# Interface changes in a nanobody designed against a phage gp6-like connector protein

The starting design is a nanobody that rests its three CDR loops and part of its framework on helices and adjoining loops of the target, a phage gp6-like head-tail connector protein from Bacillales.

Target sequence: MKPEEVPVEMLEDFKARMRIFHKTEDKNLRRLLSSSYAAVQSTCGKFDIKNNIEGEELVFERARYAYYDSVEFFEPNFVRRLHAFGMSLVVLEDETV

Starting design: QVQLVESGGGLVQAGGSLRLSCAASGFTSSIPAAHWYRQAPGKEREWVAAIIIRRGTTHYADSVKGRFTISRDNAKNTVYLQMNSLKPEDTAVYYCNVVSFPYGQSFEDYWGQGTQVTVSS

The two are predicted to dock like this:
């Protein structure tokens, strides 16, 4: 997902979670969401963010860490959730077993 | 135990200045960001200012731009709000808010108990 493809609803949900009330960083926030989606997929596997609540939560949390210049703490702090999410994506791909 | 203690509020005439302080203790790691909020009687709590600590980046609500300055003293683990050219509409309880990233969890934020600022005309 490119930054310009981030839905307005997703951006506004993220801003509400972050309590960001200005528009001056909207372009940067779209970039953080886009890069965080790519990073979570790189770690866990591909998924559709519109159809995956845990995936979206992980994307929002990574973007939060990046916004506060703390992204290096995201994976260590989320190692168990990232692993569990990645395993859940494998199980879903094997539903016909 | 995490604690935030605001101080520096009081009664001041319009056009005057106050400096609010928020002393943070009990955090196991550096504080990534801090905010000031305010709440006037009968109104919802409103955001005033933010500082992202590592970059020193600051943001302000439009109603306070040019009059208020958020800053931090890293050695004292304290966040400040310098309020100049105060107006009666700035009268509120001012709250400090600090974000934290506990291990393996969504972020948490912490709030102080607030300090009253009253600006008389």

All structures and binding outcomes here are predictions, unsupported by any affinity measurement. Numbering is sequential along each chain and follows no antibody scheme.

Binder Ala33, Ile52, Val99 and Phe101 gather around target Tyr68. CDR2 presents two arginines to target Asp69 and Glu72, framework Trp47 lies against target Phe21 and His22, and CDR3 Asp109 pairs with target Arg19. Each trial modifies the best design so far, called the reference, and its changes are kept only if they improve on it.

## 1. H59V/F101Y/S106D/F107L

Binder His59 touches target His22 and hydrogen-bonds to Glu25. In CDR3, Phe101 contacts target Arg64, Tyr65, Tyr68 and Ser70, Ser106 grazes target Glu61 and Phe78, and Phe107 meets target Arg64. The variant is a poorer predicted binder. It cannot be placed reliably, so no contact explains the loss.

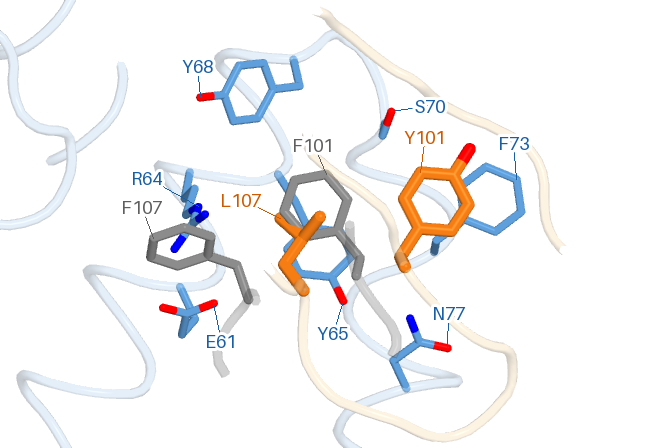
F101Y/F107L near target Arg64, Tyr65 and Tyr68, with old side chains gray, new ones orange and target residues blue. Throughout, dashed lines are the polar contacts of just the one model drawn; only those that persist from model to model count as bonds in the text.

## 2. P32V

Pro32 in CDR1 only brushes target Tyr68 and Ser70. The predicted effect is positive, and Val32 enters the reference. Valine packs against target Tyr68, although binder Ile52 loses that contact. Its branched hydrocarbon probably covers the aromatic ring better than proline does.

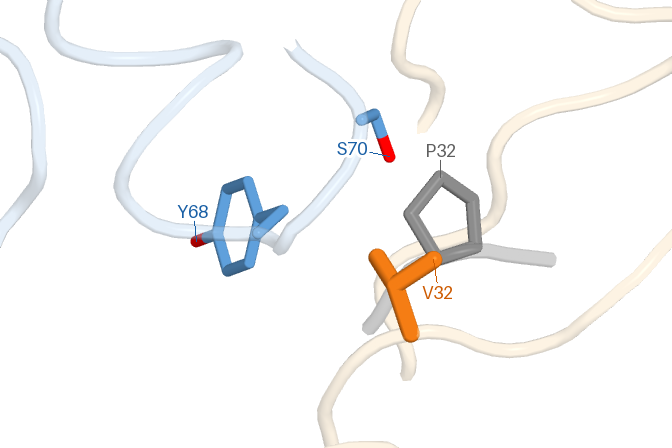
P32V beside target Tyr68 and Ser70.

## 3. F101H/F107V

Binder Phe101 now contacts target Tyr65, Ser70 and Phe73, while binder Phe107 covers target Arg64, Tyr65 and Tyr68. The predicted effect is strongly negative. No dependable pose emerges, but a more polar ring and a smaller side chain may leave this aromatic patch poorly covered.

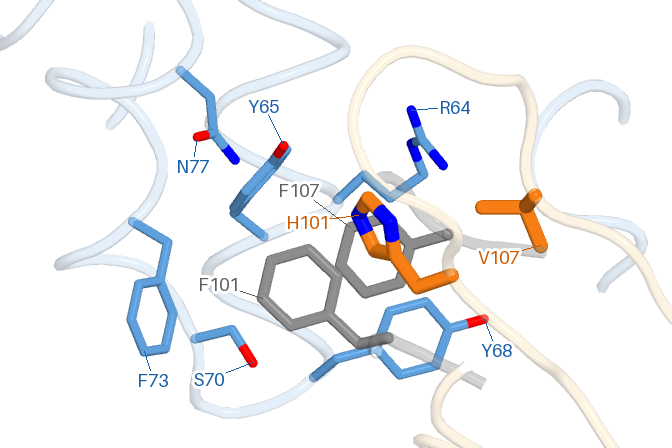
F101H/F107V near target Tyr65, Tyr68 and Phe73.

## 4. R55Y/G104H

Arg55 in CDR2 forms salt bridges with target Glu25 and Asp69 and hydrogen-bonds to the Tyr67 backbone. The backbone of CDR3 Gly104 bonds to target Asn77. This is a better predicted binder and becomes the reference.

Tyr55 lies against target Asp69, while His104 keeps the backbone bond and adds packing with target Phe73. Binder Ile52 regains target Tyr68, though framework contacts with target Phe21 lapse. Added packing may outweigh the lost salt bridges, but neither change can be credited alone.

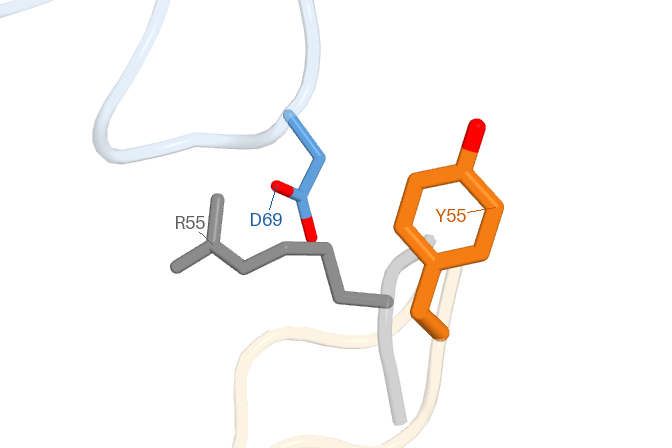
R55Y beside target Asp69, with the old binder superposed on the new pose.

## 5. H104G/S106G

Binder His104 contacts target Phe73 and Asn77, whereas binder Ser106 has no persistent partner. The pair yields a poorer predicted binder. Both glycines merely graze the target, and binder Gln105 loses its backbone hydrogen bond to target Tyr65. Removing a ring and loosening CDR3 could both contribute.

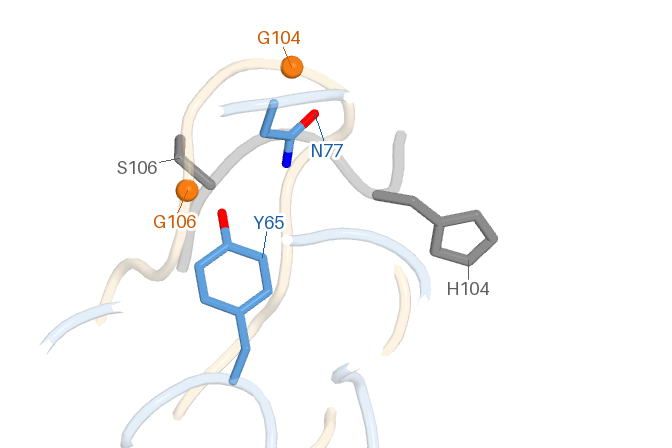
H104G/S106G near target Tyr65 and Asn77, with the old binder superposed on the new pose.

## 6. R54H/Y55R/T57S/F101L

In CDR2, Arg54 bonds to the backbone of target Asp69 and pairs with Glu72, Tyr55 touches target Asp69, and Thr57 has no regular contact. Binder Phe101 spans target Tyr65, Ser70 and Phe73. The predicted effect is positive, and all four changes are carried forward.

His54 packs against target Tyr68 and Asp69, Arg55 recovers its bonds to target Glu25 and Tyr67, and Ser57 skims target Glu25. Leu101 retains only target Tyr65, while framework Tyr37 and Trp47 return to target Phe21. The gain may reflect better seating across the whole site.

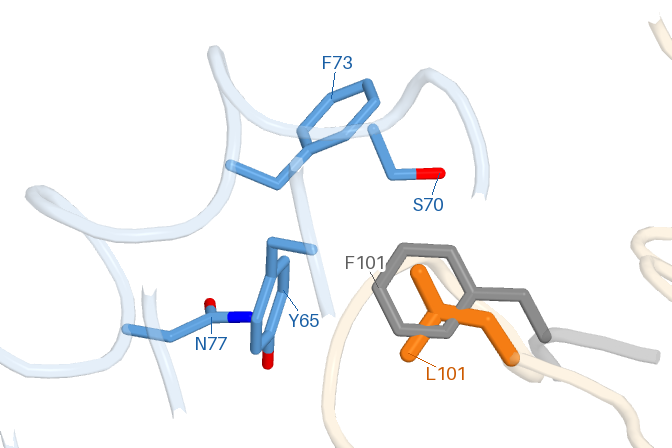
F101L near target Tyr65, Ser70 and Phe73.

## 7. V32I/L101R/F107Y/D109W

Binder Val32 and Leu101 touch target Tyr68 and Tyr65, respectively. Phe107 covers both tyrosines and target Arg64, and Asp109 pairs with target Arg19. The result is a poorer predicted binder.

The pose shifts, with Ile32 and Arg101 keeping their partners. Tyr107 hydrogen-bonds to target Glu61 but leaves Tyr65, and Trp109 only packs against target Arg19. Losing the salt bridges at binder positions 109 and 55 plausibly outweighs the new contacts.

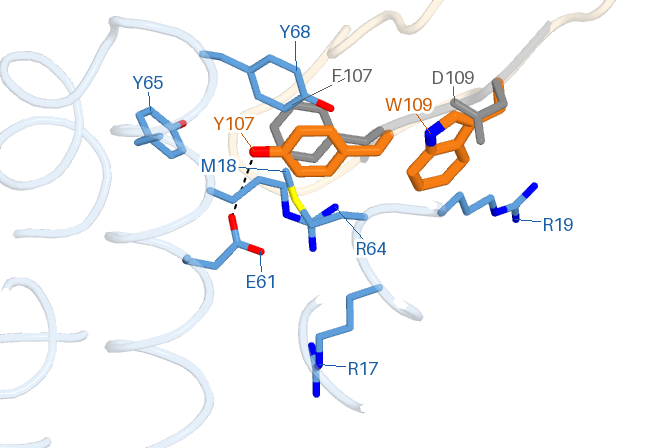
F107Y/D109W near target Arg19, Glu61 and Arg64, with the old binder superposed on the new pose.

## 8. S30I/H54R

Ser30 in CDR1 has no lasting contact, and binder His54 rests on target Tyr68 and Asp69. The predicted effect is negative. Ile30 reaches target Phe73, and Arg54 bonds to target Asp69 and Glu72 but leaves Tyr68. Binder His104 also loses target Phe73, suggesting that the histidines' packing matters more than extra salt bridges.

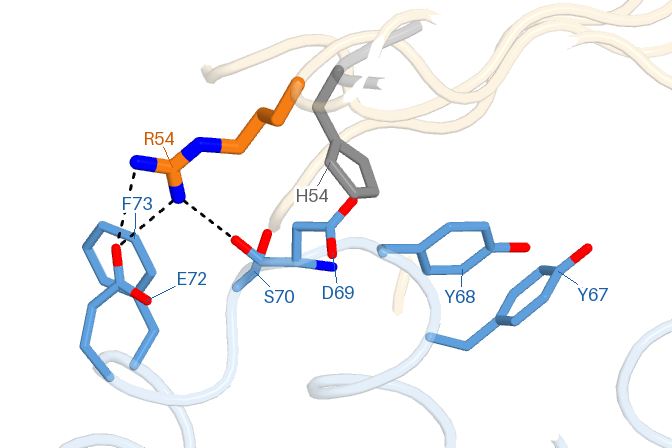
H54R near target Tyr68, Asp69 and Glu72.

## 9. V32T/F107I

Binder Val32 and Phe107 share target Tyr68, and the phenylalanine also reaches target Arg64 and Tyr65. A much poorer predicted binder results. Its placement is uncertain, but adding a hydroxyl and removing a ring may weaken the nonpolar enclosure of target Tyr68.

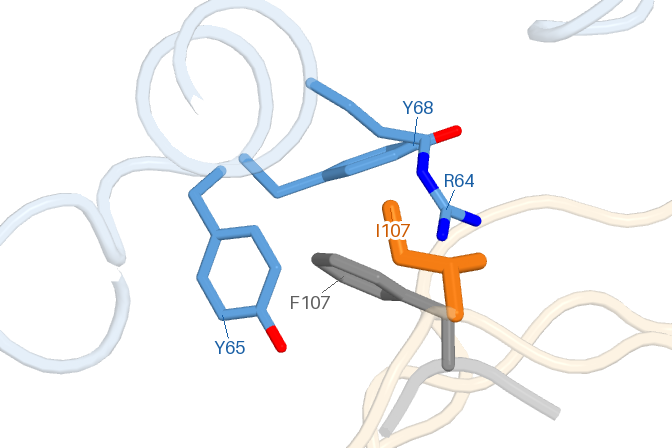
F107I near target Arg64, Tyr65 and Tyr68.

## 10. L101D/S106A/F107W/D109E

In CDR3, Leu101 packs against target Tyr65, which Ser106 grazes. Phe107 covers target Arg64, Tyr65 and Tyr68, and Asp109 pairs with target Arg19. Together the changes have a large negative predicted effect.

Trp107 and Glu109 preserve their contacts, but Asp101 disengages, and binder Gln105 loses its backbone bonds to target Tyr65 and Asn77. A carboxylate facing an aromatic surface is a likely, though not isolated, cause.

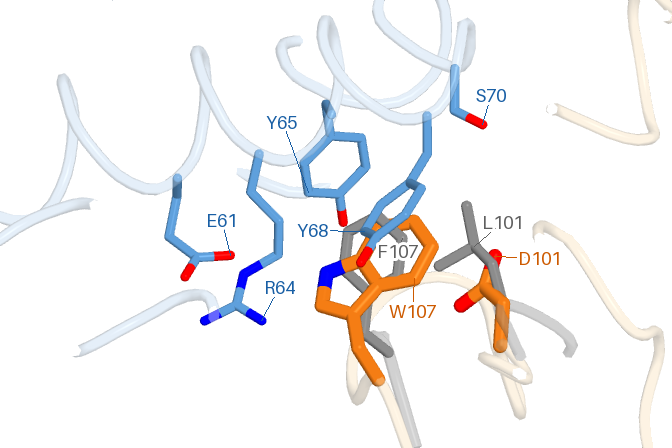
F107W/L101D near target Arg64, Tyr65 and Tyr68.

## 11. L101T/H104N

Binder Leu101 meets target Tyr65, and binder His104 engages target Phe73 and Asn77. This variant is a far poorer predicted binder. Thr101 moves to target Phe73, Asn104 loses steady contact, and binder Pro102 settles against the target. Binder Val99 leaves target Tyr68, suggesting that the smaller polar residues reseat CDR3 unfavorably.

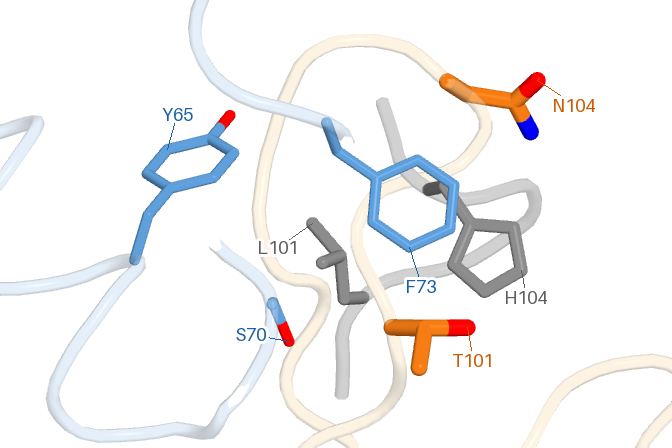
L101T/H104N near target Tyr65, Ser70 and Phe73.

## 12. V32I/H59D

Binder Val32 touches target Tyr68, while binder His59 lies against target His22 and hydrogen-bonds to Thr24 and Glu25. The predicted effect is sharply negative. Without a trustworthy pose, repulsion between Asp59 and target Glu25 remains only a plausible explanation.

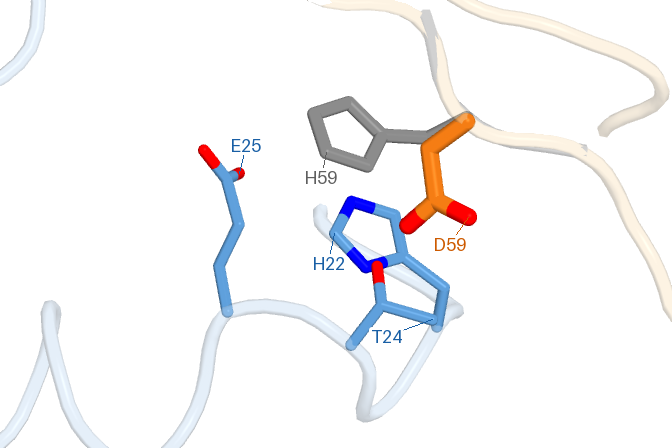
H59D near target His22, Thr24 and Glu25, with the variant superposed on the reference pose.

## 13. Y103I

Tyr103 in CDR3 has no consistent target contact in the reference. Replacing it gives a poorer predicted binder. Ile103 just reaches target Asn77, while binder Leu101, His104 and Gln105 lose contacts with target Tyr65, Phe73 and Asn77, respectively. Tyrosine may therefore help indirectly by shaping the loop.

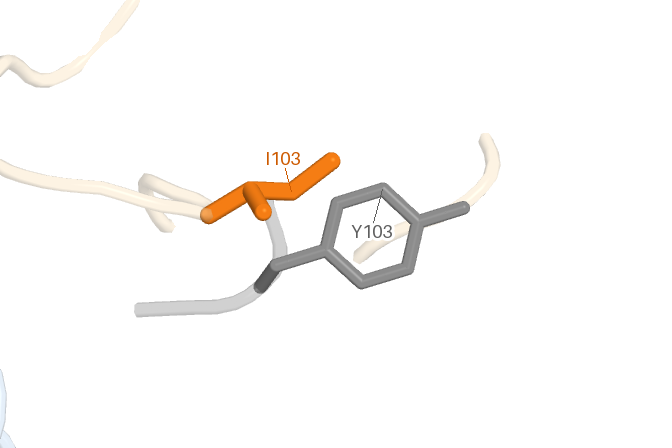
Y103I, with the old binder superposed on the new pose and no target residue near enough to draw.

## 14. V32T/H54S/R55K/S57T

Binder Val32 and His54 flank target Tyr68, the histidine also touching target Asp69. Arg55 bonds to target Glu25 and Tyr67, and Ser57 skims that glutamate. The predicted effect is strongly negative.

Thr32 keeps its contact, but Ser54 and Lys55 scarcely reach the target, and Thr57 has no stable partner. CDR2 probably loses its hold because serine is short and lysine lacks arginine's broad hydrogen-bonding group.

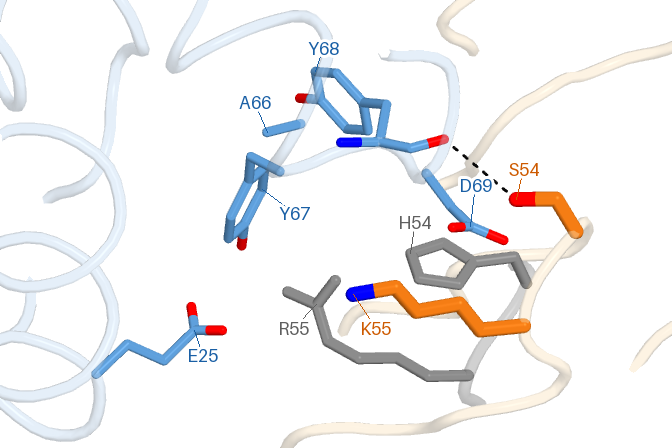
H54S/R55K near target Glu25, Tyr67, Tyr68 and Asp69.

## 15. V99F/D109E

In CDR3, Val99 abuts target Tyr68 and Asp109 pairs with target Arg19. The combination is a much poorer predicted binder. Glu109 keeps the salt bridge, whereas Phe99 only grazes target Arg19 and Tyr68. The ring may not fit valine's space, although the longer acid could also be costly.

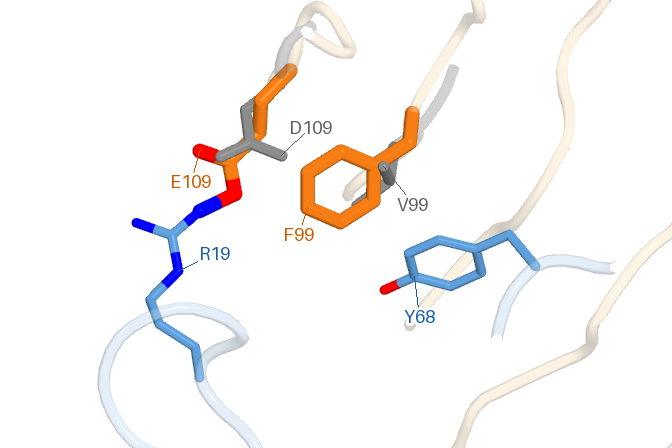
V99F/D109E beside target Arg19 and Tyr68.

## 16. R55T/V99A/L101I/F107Y

Binder Arg55 bonds to target Glu25 and Tyr67. Val99 touches target Tyr68, Leu101 touches target Tyr65, and Phe107 covers both plus target Arg64. The predicted effect is large and negative.

Thr55 and Ala99 disengage, and Tyr107 leaves target Tyr65. Ile101 spreads to target Tyr68, Ser70 and Phe73, apparently without compensating for the shortened side chains.

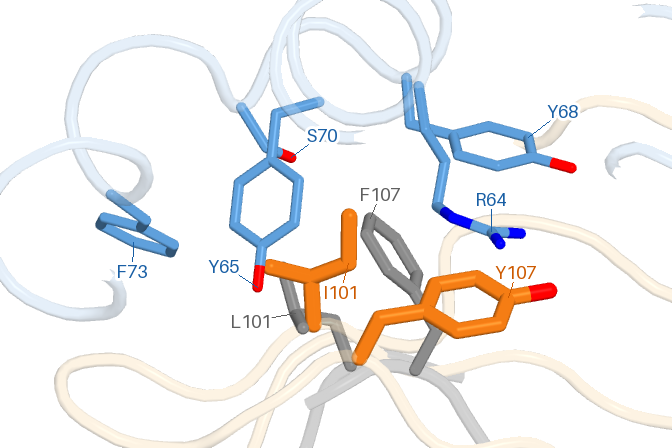
F107Y/L101I near target Arg64, Tyr65, Tyr68 and Phe73.

## 17. L101I

Leu101 in CDR3 rests on target Tyr65. Its isomer makes a poorer predicted binder. Ile101 keeps the same partner, so the contacts do not explain the difference.

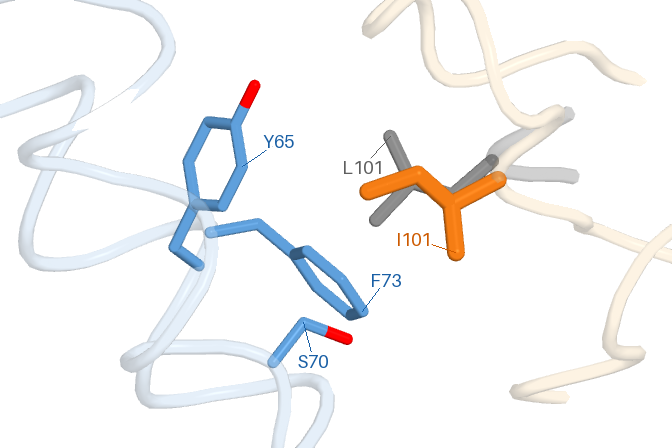
L101I near target Tyr65, Ser70 and Phe73.

## The resulting design and the target's preferences

The best design comes from trial 6 and is a far better predicted binder than the start, with a confidently modelled interface. It carries P32V/R54H/T57S/F101L/G104H, position 55 having returned to arginine.

Final design: QVQLVESGGGLVQAGGSLRLSCAASGFTSSIVAAHWYRQAPGKEREWVAAIIIHRGSTHYADSVKGRFTISRDNAKNTVYLQMNSLKPEDTAVYYCNVVSLPYHQSFEDYWGQGTQVTVSS

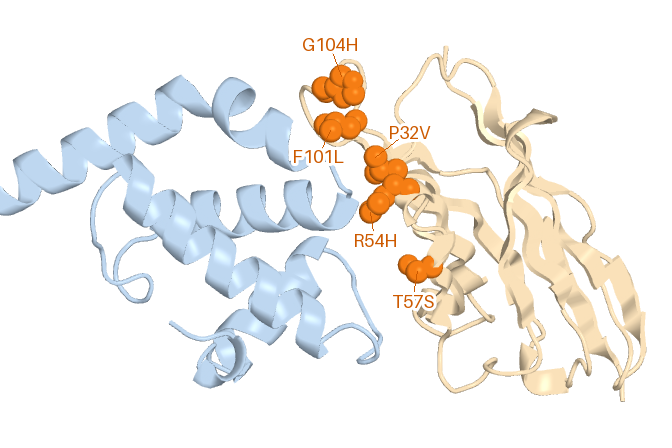
The final complex, with the target pale blue, the binder pale orange and side chains that differ from the start as orange spheres.

The predictions favor enclosing target Tyr68 with compact nonpolar side chains (binder Val32, Ala33, Ile52 and Val99) and rings (binder His54 and Phe107). In CDR3, they favor Leu101 against target Tyr65, His104 against target Phe73, and a loop shape that preserves backbone bonds to target Tyr65 and Asn77. Around this core, binder Arg55 and His59 complement target Glu25, binder Asp109 pairs with target Arg19, and framework aromatics cover target Phe21.

Single changes support valine over proline at binder position 32, leucine over isoleucine at 101, and tyrosine over isoleucine at 103. Less certainly, because the changes come in groups, the predictions argue against acids at 59 or 101, resizing Val99, replacing Phe107, putting small residues at 54, 55 or 104, and trading ring packing for extra salt bridges.